The surface covered by the binder combines several β-strands, one side of a helix and the neighbouring loops. It belongs to a ubiquitin-like domain-containing protein from an unclassified Amoebophrya, and the sequence shown may be only one domain of that protein.

Target sequence: MPPKEAKVHPAAVPPLVVFVINAKTGATVWAEISTKVLVARLKRVVELQTGIPPKDMMLVNKGEALIDDKLIGDSRIDPFSTIMMLDGRDIPENPGGDEEAAAEEKK

The binder is a nanobody (VHH) of 124 residues, numbered sequentially along the chain rather than by an antibody scheme.

Starting binder: QVKLEESGGGLVQAGGSLRLSCAASERISSNSRMAWFRQAPGAEREFVAVISWGDGSTYYADSVKGRFTISRDNAKVTVYLQMNNLKREDTAVYFCAVFERVGGDDVTIGSSYWGQGTQVTVSS

Every structure and binding outcome here is a computed prediction, with no measurement behind it. Each mutant is built on the running best and compared with it. At first that is the starting design, which has no reliably predicted position on the target.

## Mutant 1: Gly103Ser and Ser111Tyr

When Gly103Ser and Ser111Tyr are applied to the binder's CDR3, predicted binding stays about the same. Ser103 finds no lasting partner on the target, and Tyr111 only grazes Gln49 on the target's helix, so the new ring adds little to the interface. Neither substitution is kept.

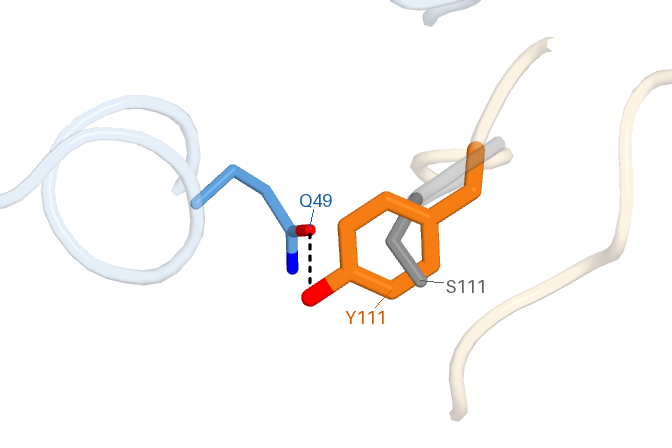
Ser111Tyr beside target Gln49, with the old side chain in gray, the new one in orange and the target in blue. The close-ups each come from a single predicted structure, whose polar contacts are dashed; the discussion ignores those that don't recur across predictions.

## Mutant 2: Arg33Pro and Phe99Leu

For Arg33Pro in CDR1 and Phe99Leu in CDR3, the model expects binding to hold roughly level. The pair removes a positive charge and an aromatic ring. The binder's placement remains uncertain, leaving no contacts to interpret, and the starting design stays the running best.

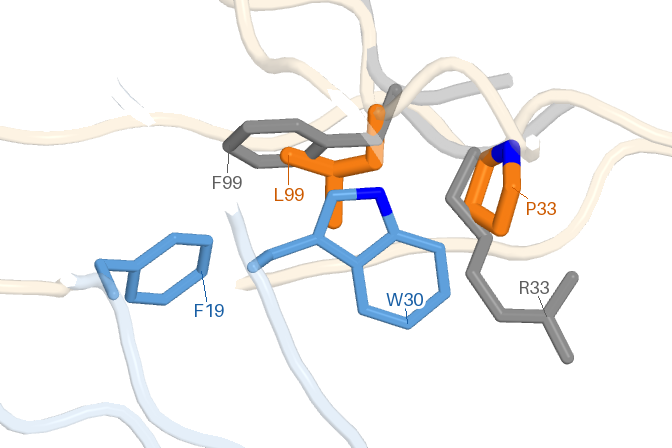
Phe99Leu and Arg33Pro with target Phe19 and Trp30, the old binder overlaid on the new pose.

## Mutant 3: Arg33Asn

With Arg33Asn alone on the binder, predicted affinity about matches the running best. The shorter, neutral side chain in CDR1 just brushes target Trp30, apparently too lightly to matter. The substitution is dropped.

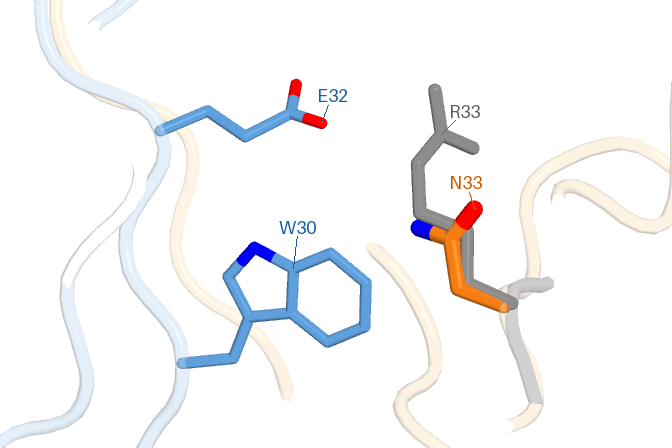
Arg33Asn with target Trp30 and Glu32, the old binder overlaid on the new pose.

## Mutant 4: Ile109Leu

When Ile109Leu is applied in CDR3, binding is expected to persist largely unchanged. Leu109 rests between target Ala31, on a strand, and Val45 and Gln49, on the helix. This mostly nonpolar setting looks suitable for leucine, but it brings no clear advantage over isoleucine in this design, and the running best stands.

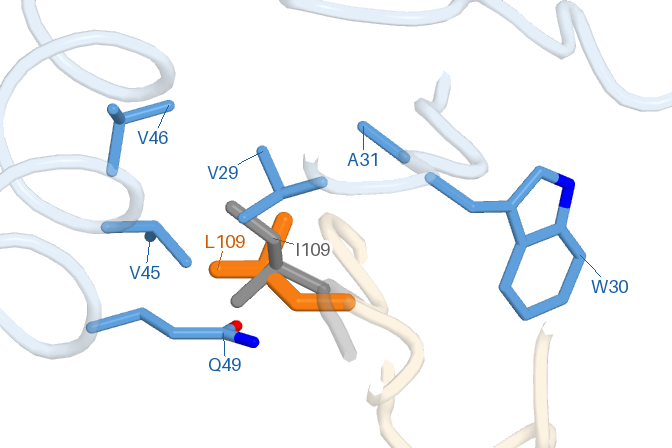
Ile109Leu among target Val29, Trp30, Ala31, Val45, Val46 and Gln49.

## Mutant 5: Tyr59Ile, Phe99Leu and Thr108Asp

For Tyr59Ile in CDR2, with Phe99Leu and Thr108Asp in CDR3, the model expects little change in binding. Two aromatic side chains become aliphatic and CDR3 gains a negative charge. The complex is too uncertain to show what any of them touches, and none is carried forward.

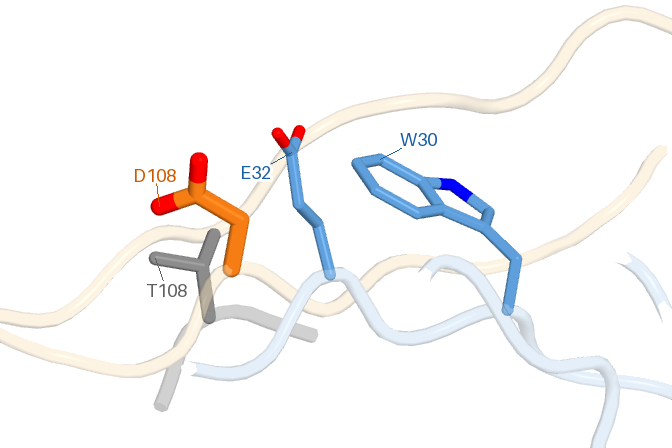
Thr108Asp with target Trp30 and Glu32.

## Mutant 6: Val107Ile, Ile109Leu and Ser111Pro

This mutant carries Val107Ile, Ile109Leu and Ser111Pro, and its computed affinity is close to that of the running best. Proline restricts the CDR3 backbone, while the other two substitutions reshape hydrophobic side chains. No dependable binding arrangement emerges, and all three are set aside.

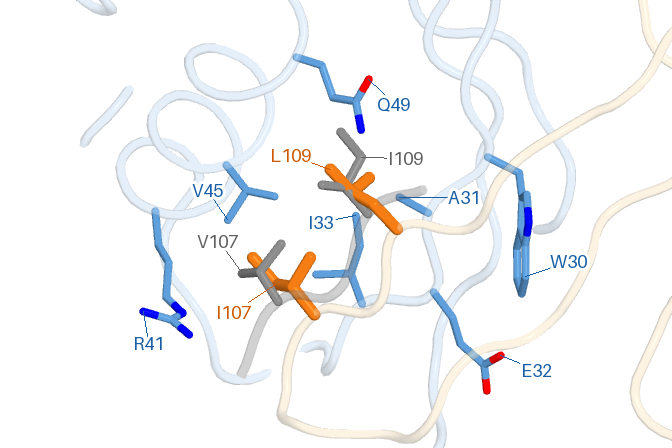
Val107Ile and Ile109Leu with target Trp30, Ala31, Glu32, Ile33, Arg41, Val45 and Gln49.

## Mutant 7: Gly103Ser and Ser112Arg

When Gly103Ser and Ser112Arg are applied, the predicted hold on the target remains much as before. CDR3 loses a flexible glycine and gains a long, positive side chain, but the binder still cannot be placed with confidence. The starting design is retained.

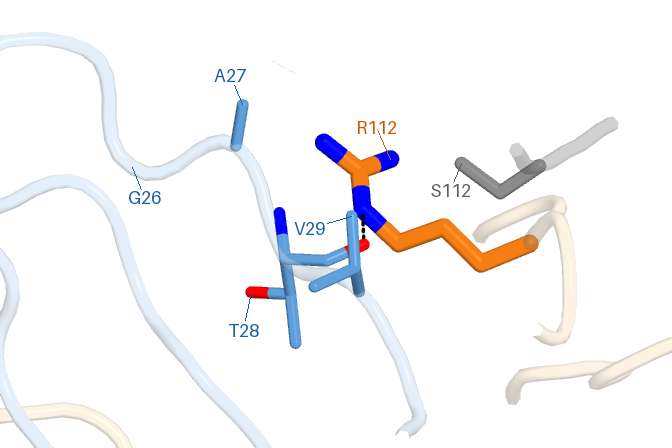
Ser112Arg with target Gly26, Ala27, Thr28 and Val29.

## Mutant 8: Asp106Glu, Ile109Leu and Ser111Tyr

For Asp106Glu, Ile109Leu and Ser111Tyr, all in CDR3, the model expects binding to stay about level. Glu106 forms a backbone-to-backbone hydrogen bond with target Ser34, lies against Val37 and makes a salt bridge with Arg41. Leu109 sits among target Val29, Ala31, Val45 and Gln49, and Tyr111 hydrogen-bonds to that same glutamine. These plausible contacts do not explain the lack of gain, and the substitutions are not kept.

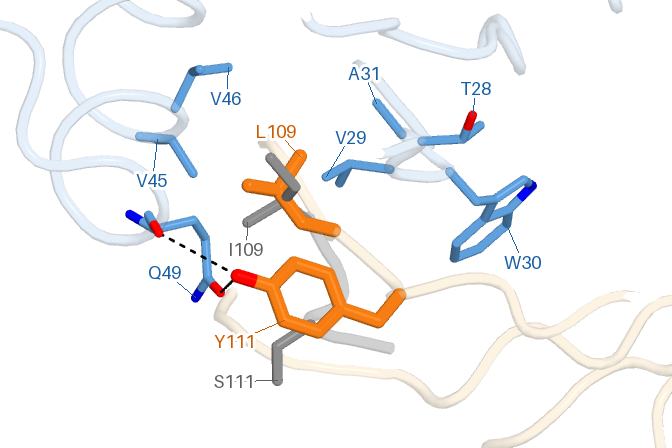
Ile109Leu and Ser111Tyr with target Thr28, Val29, Trp30, Ala31, Val45, Val46 and Gln49.

## Mutant 9: Gly110Tyr and Ser111Asp

With Gly110Tyr and Ser111Asp in CDR3, predicted affinity rises far above the running best. The backbone of Tyr110 hydrogen-bonds to that of target Trp30, and the residue lies against both Trp30 and Glu32. Asp111 only skims target Val29 and Gln49.

Tyrosine favors an extended backbone more than glycine does, so it may help CDR3 pair with the target's strand while its ring covers the adjacent side chains. The substitutions arrive together, however, so neither can take sole credit. Both enter the new running best.

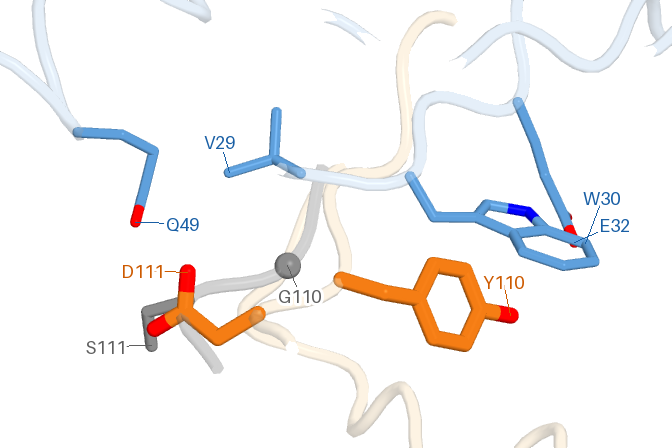
Gly110Tyr and Ser111Asp with target Val29, Trp30, Glu32 and Gln49.

## Mutant 10: Asn31Thr and Ile109Leu

When Asn31Thr in CDR1 and Ile109Leu in CDR3 are applied, binding is predicted to strengthen. Binder residue 31 has no persistent target contact before or after. Leu109 keeps isoleucine's packing against target Ala31, Val45 and Gln49 but loses Val29, so the contacts offer no clear reason for the gain.

Leucine made no evident difference in mutant 4. It may fit better now that the loop is anchored, or Thr31 may act indirectly. Both are carried forward.

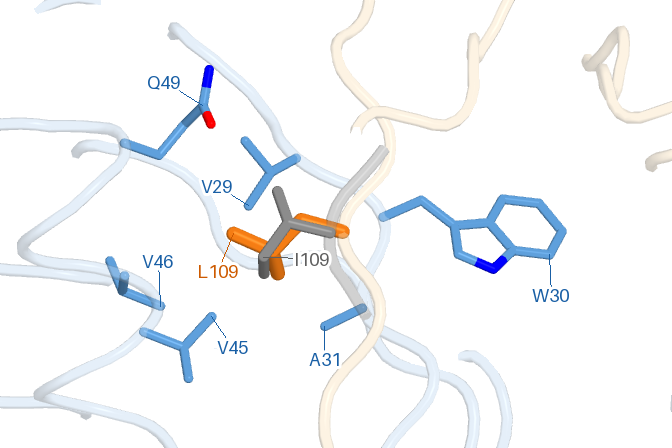
Ile109Leu with target Val29, Trp30, Ala31, Val45, Val46 and Gln49.

## Mutant 11: Arg33Lys, Tyr110Asn and Ser112Leu

For Arg33Lys, Tyr110Asn and Ser112Leu, the model expects binding to fall sharply. In the running best, binder Arg33 leans on target Trp30 and forms a salt bridge with Glu32. Tyr110 packs against the same pair, hydrogen-bonding to Glu32 and to the Trp30 backbone, while Ser112 hydrogen-bonds to the backbone of target Thr28.

The mutant no longer has a reliable placement. Lysine keeps the charge, but the tyrosine ring and serine hydroxyl are gone, which probably weakens several holds along the strand at once. The mutant is discarded.

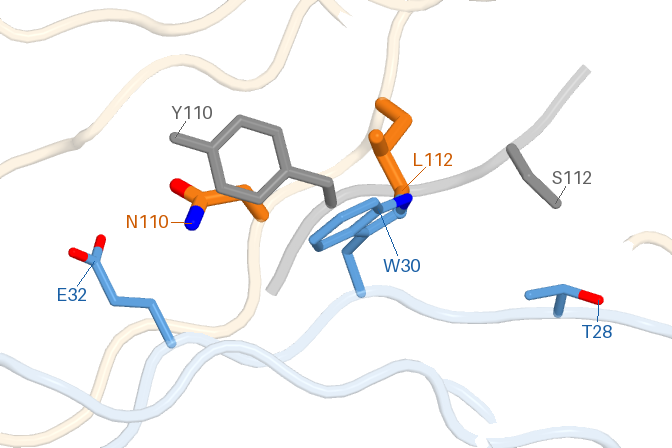
Tyr110Asn and Ser112Leu with target Thr28, Trp30 and Glu32.

## Mutant 12: Arg33Ser and Asp55Glu

With Arg33Ser in CDR1 and Asp55Glu in CDR2, computed affinity decreases relative to the running best. Ser33 still touches target Trp30 but, being short and uncharged, cannot keep the salt bridge to target Glu32. Neither acid at binder position 55 steadily engages the target. The lost charge pair is therefore the likelier cause, though it is not tested alone here. Neither substitution is kept.

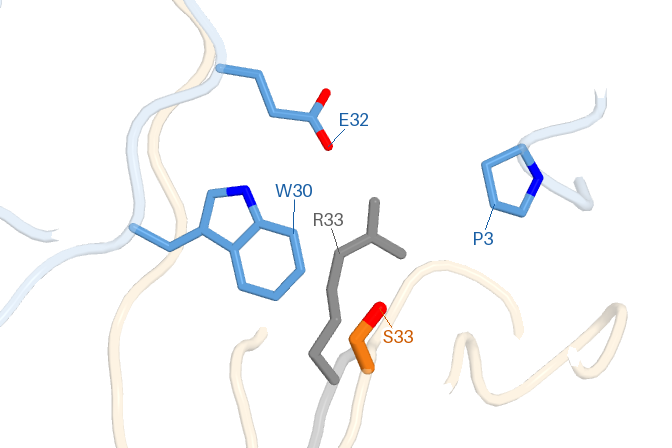
Arg33Ser with target Pro3, Trp30 and Glu32.

## Mutant 13: Asp106Pro and Tyr110His

When Asp106Pro and Tyr110His are applied in CDR3, binding is predicted to weaken greatly. Pro106 rests on target Val37 and Arg41, but loses aspartate's salt bridge to Arg41 and its backbone hydrogen bond with target Ser34. This fits proline's lack of both a charge and a backbone NH.

His110 retains the backbone bond and packing with target Trp30, yet the smaller ring no longer engages Glu32. Binder Val107 also slips off target Leu42. Either substitution could account for much of the loss, and both are rejected.

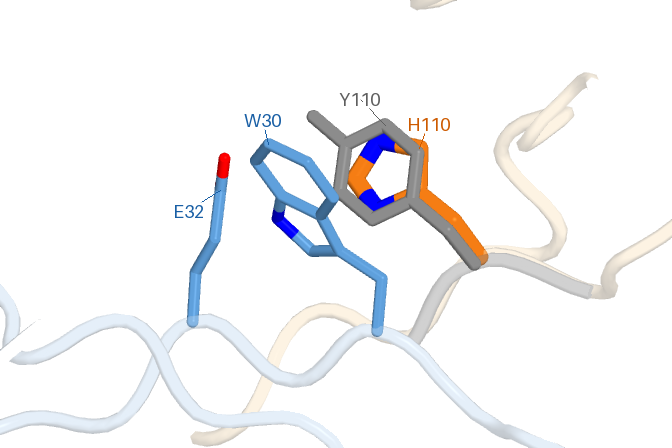
Tyr110His with target Trp30 and Glu32.

## Mutant 14: Asp111Tyr

For Asp111Tyr in CDR3, the model expects binding to fall. Asp111 makes only glancing contact with target Thr28, Val29 and Gln49, whereas Tyr111 packs against Val29 and Gln49 and hydrogen-bonds to both the side chain and backbone of Gln49.

The richer contacts do not explain the decline. Aspartate may help through its charge or the shape it gives the loop, and tyrosine here brought no gain as part of mutants 1 and 8 either. Asp111 stays.

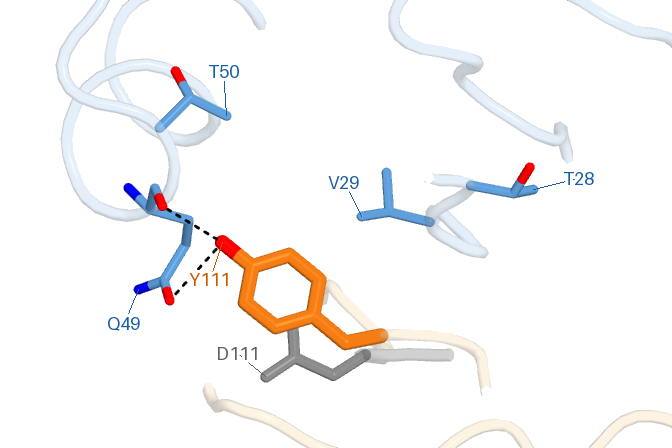
Asp111Tyr with target Thr28, Val29, Gln49 and Thr50.

## Mutant 15: Val102Ile

With Val102Ile in CDR3, predicted affinity increases over the running best. Valine scarcely reaches target Gln49, while isoleucine, larger by one carbon, settles against it. Glutamine has a nonpolar stretch beneath its amide, and closer packing there is a reasonable explanation. Made on its own, this substitution earns the credit and joins the running best.

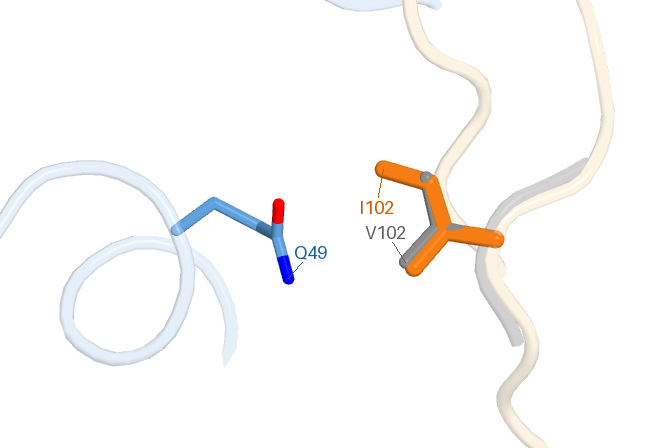
Val102Ile with target Gln49, the old binder overlaid on the new pose.

## Mutant 16: Val50Met, Asp106Ile and Tyr110Asn

When Val50Met in CDR2 is applied with Asp106Ile and Tyr110Asn in CDR3, predicted binding weakens severely. Beforehand, binder Val50 sits against target Trp30 and Phe80, Asp106 pairs with target Arg41, and Tyr110 covers target Trp30 and Glu32. Afterwards the binder's position is uncertain.

Isoleucine cannot form the salt bridge, asparagine offers no ring, and methionine may crowd its neighbours. Tyr110Asn also features in the steep loss of mutant 11, which makes it a suspect without isolating it. The running best is unchanged.

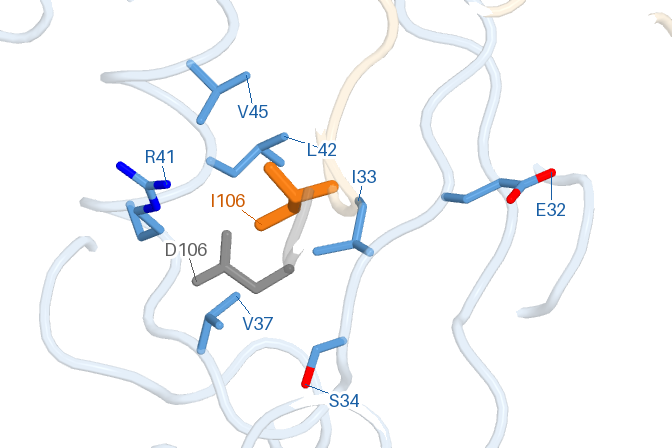
Asp106Ile with target Glu32, Ile33, Ser34, Val37, Arg41, Leu42 and Val45, the mutant overlaid on the earlier design's pose.

## Mutant 17: Ser52Tyr, Asp105Gly and Ser112Gly

For Ser52Tyr in CDR2, with Asp105Gly and Ser112Gly in CDR3, the model expects binding to rise. Ser52 has no regular partner on the target, but the much longer Tyr52 reaches His9 in a target loop.

The other contact changes are losses. Gly105 gives up a salt bridge to target Arg41, Gly112 only grazes target Thr28 where serine hydrogen-bonded to its backbone, and binder Phe99 leaves target Phe19. The new ring may outweigh these losses, or the glycines may ease strain in CDR3. All three substitutions are carried forward.

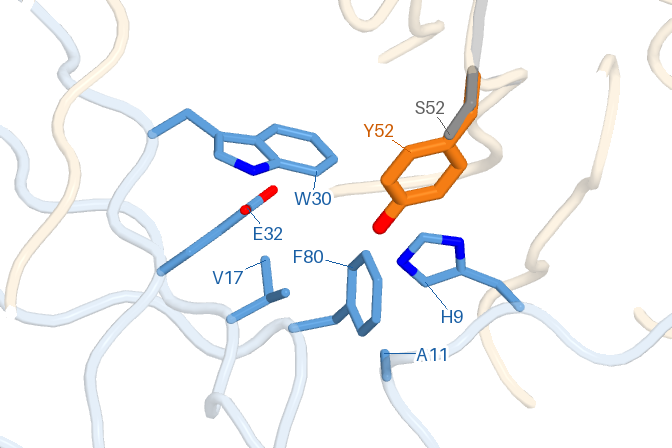
Ser52Tyr with target His9, Ala11, Val17, Trp30, Glu32 and Phe80, the old binder overlaid on the new pose.

## Mutant 18: Tyr59Arg

With Tyr59Arg in CDR2, modelled affinity is about equal to the running best. Arginine lies against target Phe80 as tyrosine does, although binder Val50 loses its own contact with that ring. Arginine's long chain and flat guanidinium group can plausibly stand in for an aromatic surface. Tyr59 is retained.

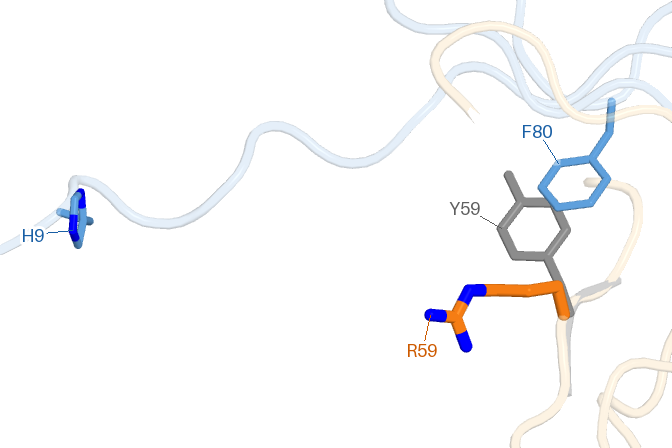
Tyr59Arg with target His9 and Phe80.

## The resulting design

The best design overall is mutant 17, which has a confidently modelled interface and is predicted to bind far better than the start. It carries Asn31Thr, Ser52Tyr, Val102Ile, Asp105Gly, Ile109Leu, Gly110Tyr, Ser111Asp and Ser112Gly.

Final binder: QVKLEESGGGLVQAGGSLRLSCAASERISSTSRMAWFRQAPGAEREFVAVIYWGDGSTYYADSVKGRFTISRDNAKVTVYLQMNNLKREDTAVYFCAVFERIGGGDVTLYDGYWGQGTQVTVSS

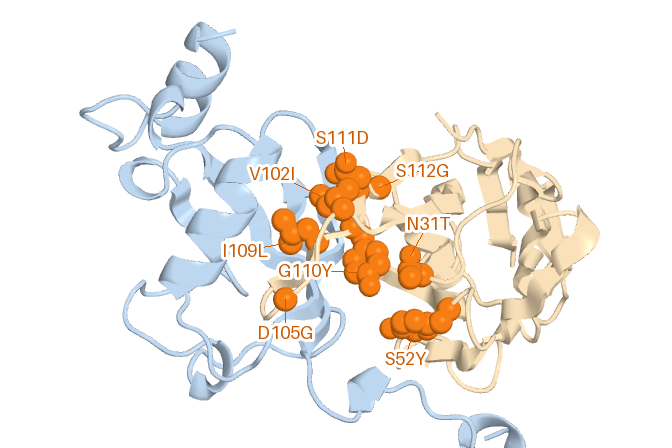
The whole final complex, with the target in pale blue, the binder in pale orange and the side chains that differ from the start as orange spheres.

## What this target wants from a binder

The predictions favor a CDR3 that runs alongside the target's strand, with binder Asp106, Thr108 and Tyr110 bonding backbone to backbone with target Ser34, Glu32 and Trp30, respectively. Along this stretch they favor an acid at 106 to meet target Arg41, aliphatic residues at 107 and 109 to fill the space between strand and helix, and tyrosine at 110 to span target Trp30 and Glu32. Binder Arg33 engages that same pair and supplies a positive charge for the glutamate. Single substitutions support isoleucine over valine at 102, and aspartate over tyrosine at 111.

Around this core, the modelled interface is largely aromatic. Binder Phe37 and Phe47 cover target Phe19, binder Phe47, Val50 and Tyr59 meet target Phe80, and binder Phe99 and Trp114 rest on target Thr28. Tyr52 extends the footprint to target His9, and position 59 also accepts arginine.

The predictions argue against replacing Tyr110 with a smaller residue, making position 106 nonpolar, or removing the charge at binder position 33 once the loop is anchored, although each of these warnings rests on combined substitutions. They also caution against adding contacts for their own sake: Tyr111 touches more of the target yet lowers predicted binding, while the best design does without the polar contacts of Asp105 and Ser112.